Designing a nanobody against a PTS EIIB type-3 domain

A tyrosine, the only aromatic residue of the site, sits between two isoleucines on a strand flanked by helices and loops. The target is a PTS EIIB type-3 domain-containing protein from Coriobacteriaceae. All structures and binding effects here were computed, not measured, and may be mistaken.

Target: MKWMLCCFAGMTTSILGAKLEEEARGRGLDVEVKVFPIAEAESAMDGMQAILLGPHVKYMAEELAKTAGDIPIYIIPPQDFGMMNTKKIVDAVLEAIG

Starting nanobody: QVQLQESGGGLVQAGGSLRLSCAASGGLSSLNMLAWFRQAPGKAREFAAGILNYDGSTDYEDSVKGRFTISRDNAKNTMYLQMNSLKPEDTAVYYCAATRVLDLSGLPTEKLYTYWGKGTQVTVSS

Modelled complex:
Amino acid sequence: MKWMLCCFAGMTTSILGAKLEEEARGRGLDVEVKVFPIAEAESAMDGMQAILLGPHVKYMAEELAKTAGDIPIYIIPPQDFGMMNTKKIVDAVLEAIG
Amino acid sequence: QVQLQESGGGLVQAGGSLRLSCAASGGLSSLNMLAWFRQAPGKAREFAAGILNYDGSTDYEDSVKGRFTISRDNAKNTMYLQMNSLKPEDTAVYYCAATRVLDLSGLPTEKLYTYWGKGTQVTVSS
Repeated sequence: MKWMLCCFAGMTTSILGAKLEEEARGRGLDVEVKVFPIAEAESAMDGMQAILLGPHVKYMAEELAKTAGDIPIYIIPPQDFGMMNTKKIVDAVLEAIG
Repeated sequence: QVQLQESGGGLVQAGGSLRLSCAASGGLSSLNMLAWFRQAPGKAREFAAGILNYDGSTDYEDSVKGRFTISRDNAKNTMYLQMNSLKPEDTAVYYCAATRVLDLSGLPTEKLYTYWGKGTQVTVSS
């Protein structure tokens, strides 16, 4: 599976992405988390099974929902993002996918 | 493509009950937030009730708490609004809405909903 992650650029985003992949792997799931700037989300979303938005780019969810088609969008709660609660984030993304 | 169709609206006396249904012809289980909005004559459309499909968590506008119950049956691809103790001020066109966006605090946020029914009229007479 491929998941798009959009939040602030930099090491924090890459670290969260890697931790999400590690949590999924521990559950036996093959997940690649692809980090993009929010401005590239619409052009890069093809082939993704989910779009994960950090809390500070939540405002873009309305625009993305208009174009994402069948791709679910999960808005990461600020407390889960700040604590990197990858267990809760992976749980919610898997529920959003169905 | 998901298409939503409401049914169950009508005329009811104050104090009465109605159950609205919303059929999702493209399937309900892949829709993450489900909601009912309503629009009274001359007013903006407003949130009435919402449910997170995956865990059944709900949110309600204050004026309907304790009287309205939202639910869904993913096997029947249908969500419901049970409306009890109806008041004349509940008179409105009721719209079902859904989205693939999952925002755990976002149930009332109208702009997140991308699938909408055409609406069903509920009229509560005194």

Residues are numbered sequentially along each chain, not by an antibody scheme. In the starting model, the binder's CDR3 loop ran along the target strand from Ile73 to Ile75, with binder Arg100 forming a salt bridge to target Asp70. Each trial made swaps in the working design, the best so far, and was compared with it.

Trial 1. Y54R+L112K replaced binder Tyr54 in CDR2, which rested on target Glu95, and Leu112 in CDR3, which touched target Ala61. The variant was predicted to perform far worse than the working design. No reliable binding arrangement emerged. A charge may be unwelcome against the small, nonpolar Ala61, but either swap could have been responsible.

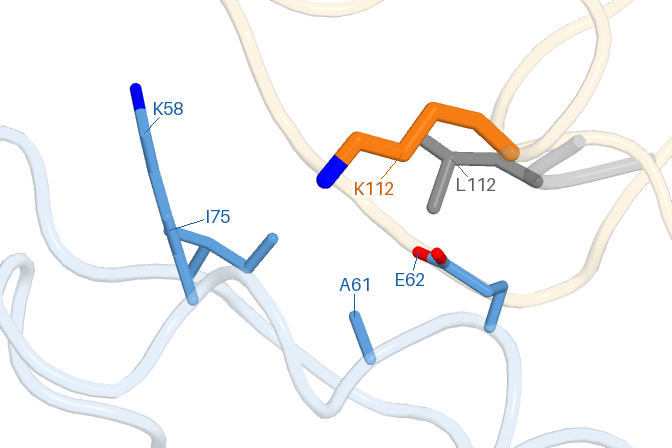
L112K near target Lys58, Ala61, Glu62 and Ile75, with the old side chain gray, the new one orange and target residues blue. Throughout, dashed lines are the polar contacts of just the one model drawn; the text counts only contacts that most of the models share.

Trial 2. L112M changed only the leucine lying against target Ala61. The modelled bond with the target was weaker than in the working design. Methionine reached both Ala61 and Glu62, and binder Leu104 settled against target Tyr74. These added contacts do not explain the loss, though methionine's greater flexibility may have carried a cost.

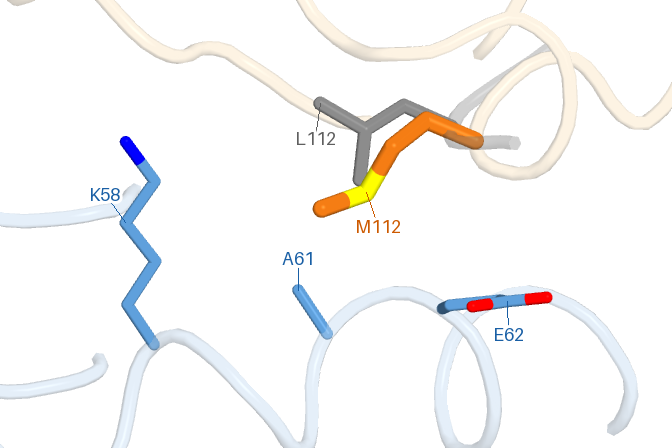
L112M beside target Lys58, Ala61 and Glu62.

Trial 3. N32R+V101W altered binder Asn32 in CDR1, which touched target Ala96 and hydrogen-bonded to its backbone, and Val101 in CDR3, which nestled against target Ile73 and Ile75. Predicted binding was greatly diminished, and the complex could not be modelled with confidence. Both replacements were much larger, so crowding at either position is plausible.

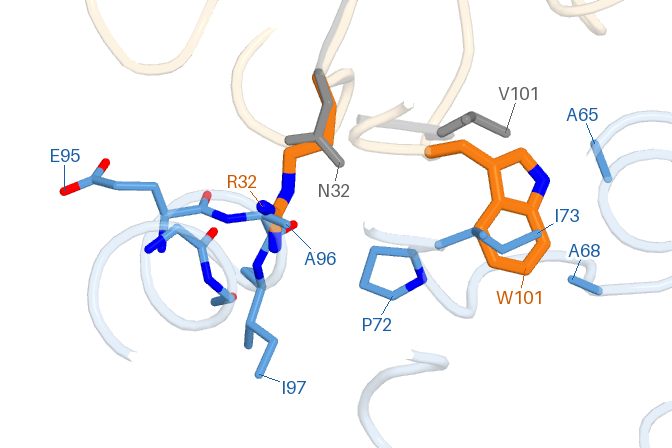
N32R+V101W laid onto the earlier design's pose, with target residues including Ile73 and Ala96.

Trial 4. D103S replaced the CDR3 aspartate that formed a salt bridge with target Lys58 and leaned on Ile75. According to the model, the swap likely weakened binding severely. The nanobody had no dependable placement. Serine is short and uncharged, so the lost attraction to Lys58 was the probable cause.

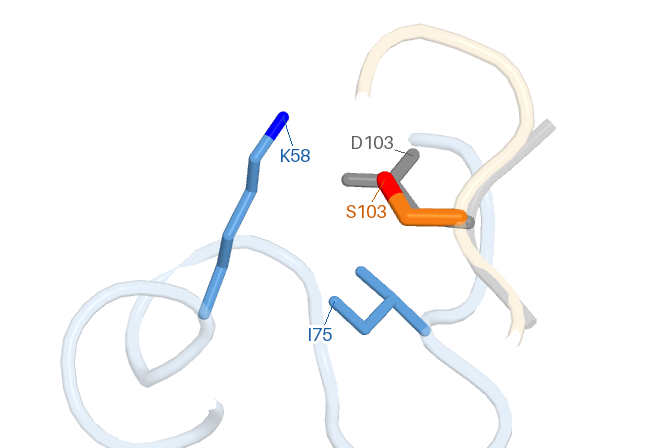
D103S laid onto the earlier design's pose, beside target Lys58 and Ile75.

Trial 5. N32W+L112Y put aromatic rings in place of binder Asn32, hydrogen-bonded to target Ala96, and Leu112, next to target Ala61. The computed performance fell far below that of the working design. No convincing complex was found. An alanine offers little surface to a large ring, and either ring may have lacked room.

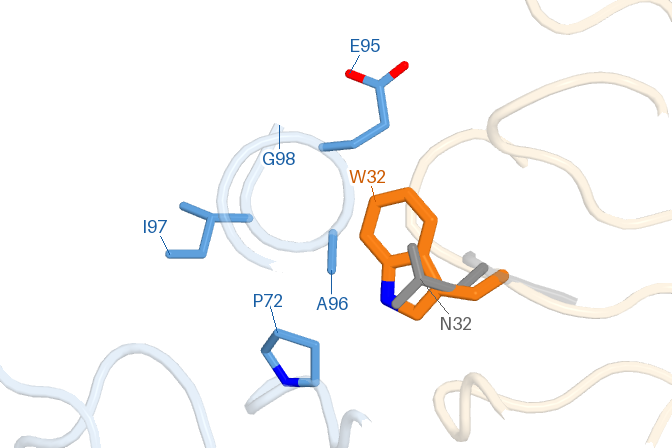
N32W near target Pro72, Glu95, Ala96 and Ile97.

Trial 6. P108S changed a CDR3 proline that had no lasting contact with the target. The bond was predicted to be stronger, and this variant became the working design. Serine made no lasting contact either, so the effect was presumably indirect. Proline restricts the backbone, and its removal may have let the loop settle more comfortably.

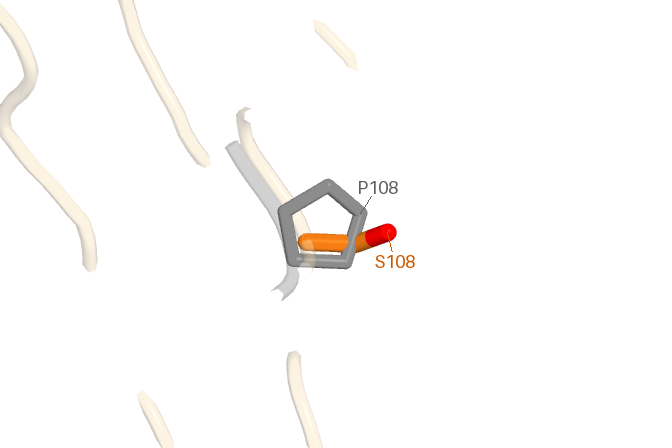
P108S, with no target residue close enough to be drawn.

Trial 7. T114G removed the side chain of binder Thr114, which sat against Ala65 on a target helix. Modelled binding was sharply diminished. Glycine kept no steady hold on the target. The swap probably both gave up a small packing surface and loosened the end of CDR3.

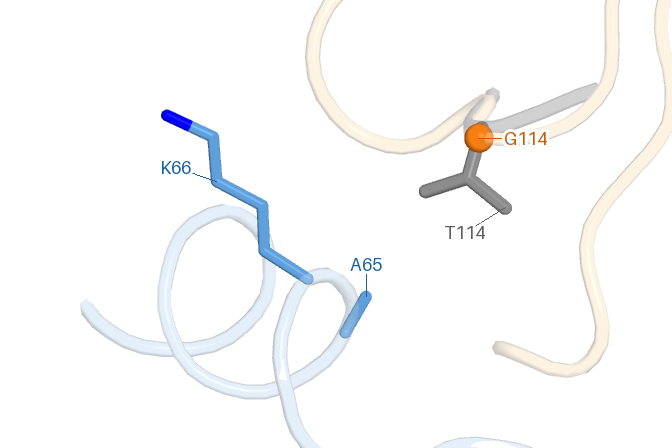
T114G beside target Ala65 and Lys66.

Trial 8. D103S, now in the design carrying Ser108, again replaced the aspartate that met target Lys58 and Ile75. The model indicated that it likely reduced binding. This time serine stayed against Ile75, but the salt bridge was gone, suggesting that packing alone could not stand in for the charge.

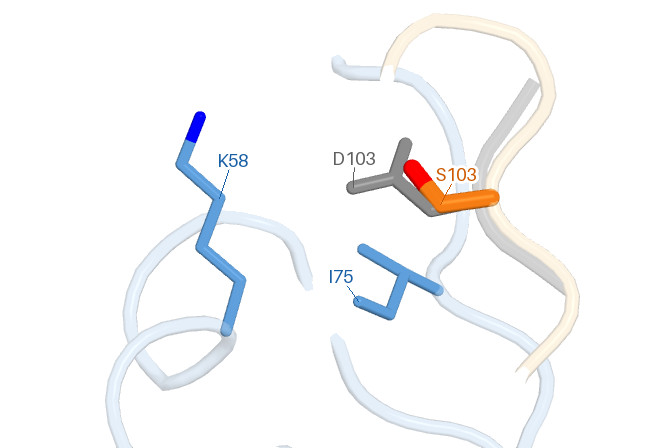
D103S beside target Lys58 and Ile75.

Trial 9. L104M+T114Y changed binder Leu104, which only grazed target Tyr74 and Pro77, and Thr114, the partner of target Ala65. The variant was expected to perform much worse than the working design. Met104 brushed Tyr74 and Ala92, Tyr114 covered Ala65 and Lys66, and binder Arg100 gained a hydrogen bond to the backbone of target Gly69. These contacts leave the decline unexplained, although a bulky ring may fit poorly against the helix.

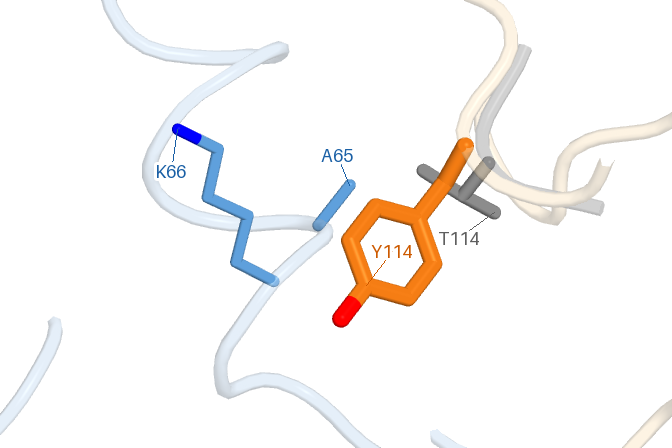
T114Y beside target Ala65 and Lys66.

Trial 10. L102I altered the CDR3 leucine that made backbone hydrogen bonds with target Ile73 and Ile75 while its side chain lay on Tyr74 and Ala96. The computed bond was far weaker than in the working design. Isoleucine kept all these contacts, while binder Tyr54 reached target Ala92 and binder Ser105 hydrogen-bonded to target Lys58. Nothing there accounts for the loss, but isoleucine branches closer to the backbone and may have fitted less well.

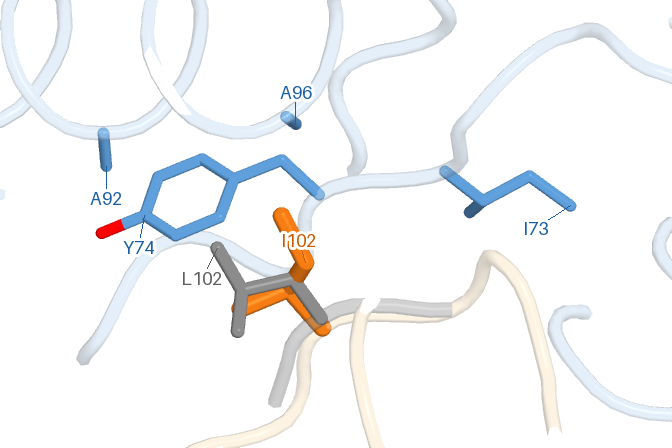
L102I among target Ile73, Tyr74, Ala92 and Ala96.

Trial 11. L104M+T109E changed binder Leu104, in glancing contact with target Tyr74 and Pro77, and Thr109, which had no steady partner. Predicted binding was enhanced, and both swaps entered the working design. Met104 only skimmed Tyr74 and Ala92, whereas Glu109 formed a salt bridge with target Lys58. A second acid beside that lysine is an attractive explanation, but neither swap was tested alone.

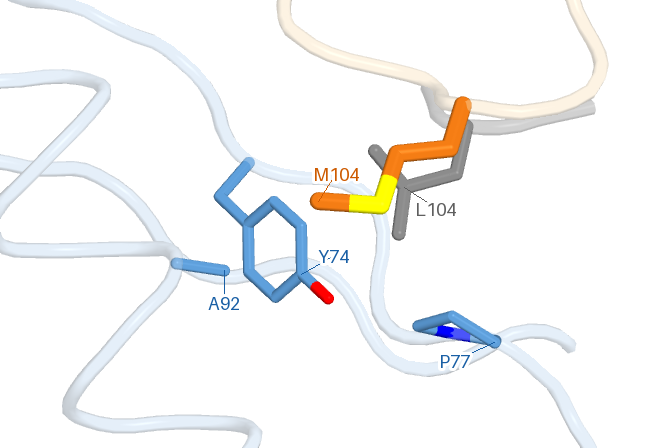
L104M near target Tyr74, Pro77 and Ala92.

Trial 12. D103I+T114R replaced binder Asp103, paired with target Lys58 and touching Ile75, and Thr114, resting on target Ala65. By the model's account, the pair likely impaired binding severely. No trustworthy pose remained. Isoleucine cannot form a salt bridge, and arginine brought bulk and positive charge toward target Lys66, so both may have contributed.

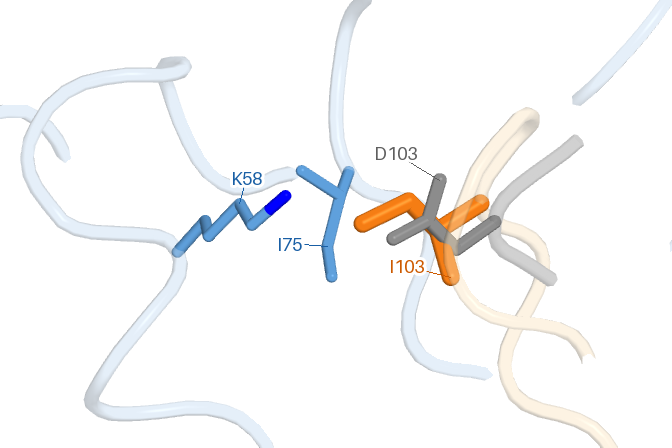
D103I beside target Lys58 and Ile75.

Trial 13. D103T+K111R changed the same aspartate, with its Lys58 and Ile75 contacts, and binder Lys111, which lay along target Glu62. The variant was predicted to perform far worse than the working design. Thr103 still touched Ile75 and Arg111 still touched Glu62, but position 103 lost its salt bridge. That fits the earlier serine results, though arginine may share the blame.

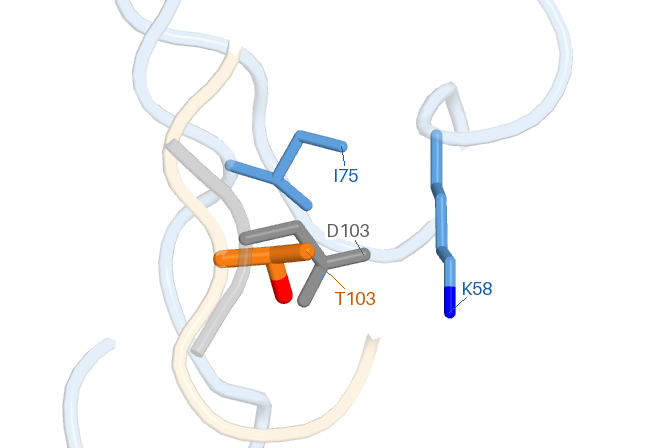
D103T beside target Lys58 and Ile75.

Trial 14. S57T added a methyl group to a CDR2 serine with no regular target contact. The modelled bond was about as strong as before, and the working design kept its serine. Threonine also stayed clear of the target, as might be expected of a mild change outside the interface.

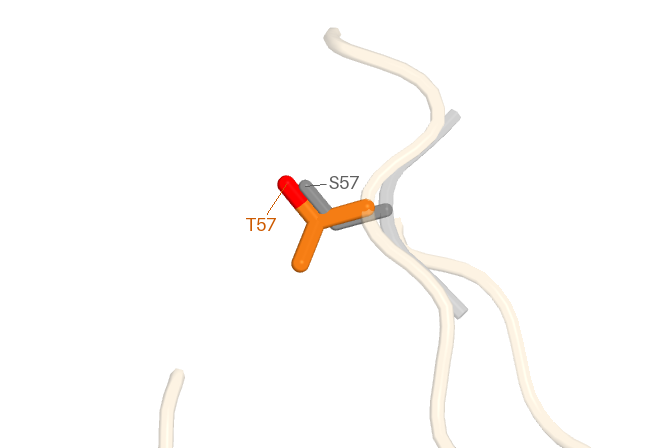
S57T, with no target residue near enough to be shown.

Trial 15. L102W+D103R replaced binder Leu102, paired with the target strand and lying on Tyr74 and Ala96, and Asp103, bridged to target Lys58. Computed binding was greatly diminished, with no credible docking arrangement. Tryptophan may have crowded the strand pairing, and arginine would be expected to repel Lys58.

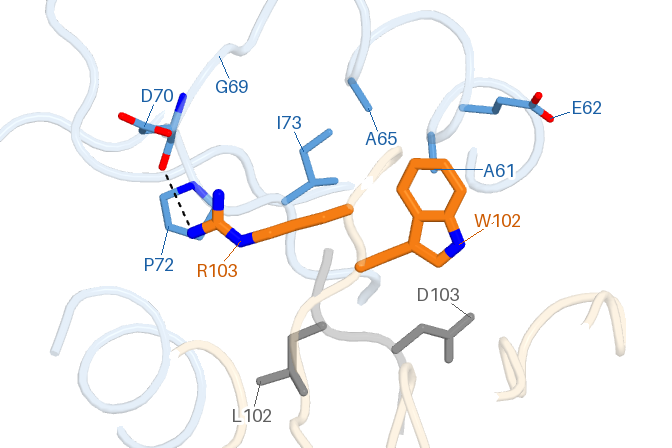
L102W+D103R with target residues including Ala61, Glu62, Asp70 and Ile73.

Trial 16. Y54A+D55S trimmed two CDR2 residues, Tyr54, which rested on target Glu95, and Asp55, which had no persistent contact. The model suggested that the pair likely enhanced binding, and both were carried forward. Ala54 still touched Glu95, Ser55 just reached it, and binder Leu102 now met it too. Less bulk may have allowed a closer approach, or removing an acid may have eased repulsion from Glu95; the two effects were not separated.

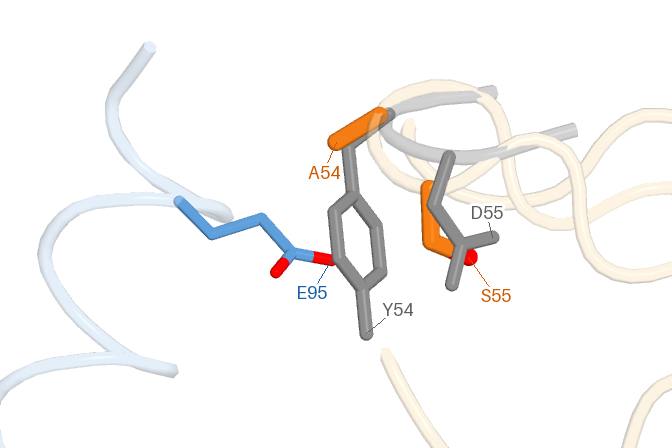
Y54A+D55S beside target Glu95.

Trial 17. L102I was tried in the new working design, where the strand-paired leucine touched target Tyr74, Glu95 and Ala96. Predicted performance was again far worse. Isoleucine preserved the backbone bonds but missed Glu95, and binder Asn32 lost its hydrogen bond to target Ala96. The two isoleucine trials suggest that shape mattered here beyond hydrophobicity.

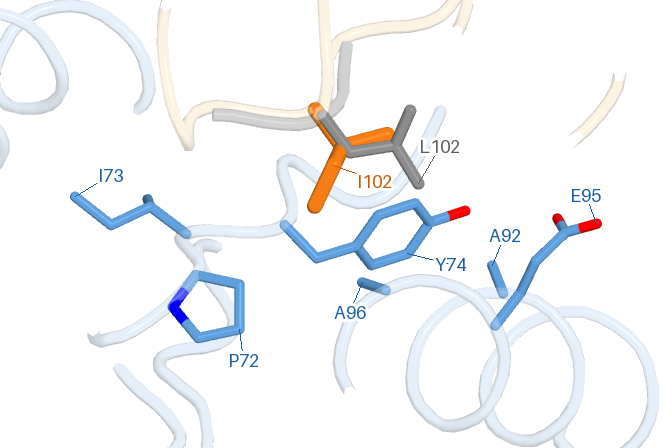
L102I among target residues including Ile73, Tyr74, Glu95 and Ala96.

Trial 18. K111L replaced the CDR3 lysine lying along target Glu62. The computed bond was weaker than in the working design. Leucine kept the contact but offered no positive charge. Although the lysine had shown no salt bridge, it probably suited this acidic neighbor better.

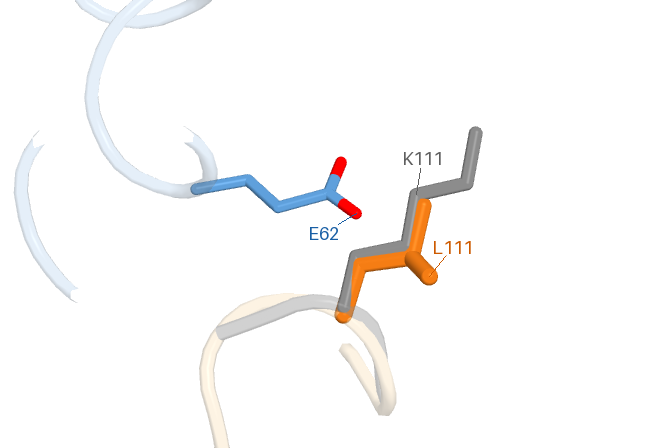
K111L beside target Glu62.

The best design was the one from trial 16, carrying Y54A+D55S+L104M+P108S+T109E. It was predicted to bind far better than the starting nanobody, with a confidently modelled interface.

Final nanobody: QVQLQESGGGLVQAGGSLRLSCAASGGLSSLNMLAWFRQAPGKAREFAAGILNASGSTDYEDSVKGRFTISRDNAKNTMYLQMNSLKPEDTAVYYCAATRVLDMSGLSEEKLYTYWGKGTQVTVSS

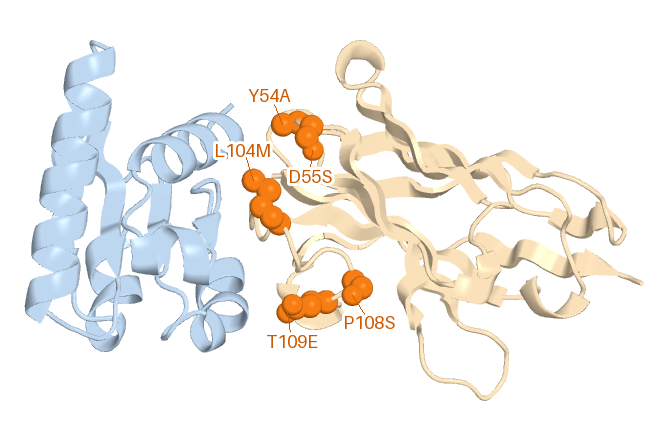
The whole final complex, with the target pale blue, the binder pale orange and the side chains that differ from the start as orange spheres.

The predictions favor a binder whose CDR3 pairs, backbone to backbone, with target Ile73 and Ile75 through Arg100 and Leu102. Leucine was preferred to isoleucine at 102, against target Tyr74, Glu95 and Ala96. Target Lys58 appears to want negative charge, supplied by binder Asp103 and joined in the best design by Glu109. Lysine at binder position 111 suited target Glu62, threonine at 114 suited Ala65, and leucine at 112 was preferred to methionine beside Ala61. Binder Arg100 at target Asp70, Val101 on the two isoleucines and Asn32 at Ala96 completed the interface, though none was varied alone.

The predictions also favor serine over proline at 108 and, as a pair, small uncharged residues at 54 and 55 facing target Glu95. They argue against removing the charge at 103 or 111, stripping 114 to glycine and, on the weaker evidence of paired swaps, placing bulky side chains at 32, 101, 102, 112 or 114.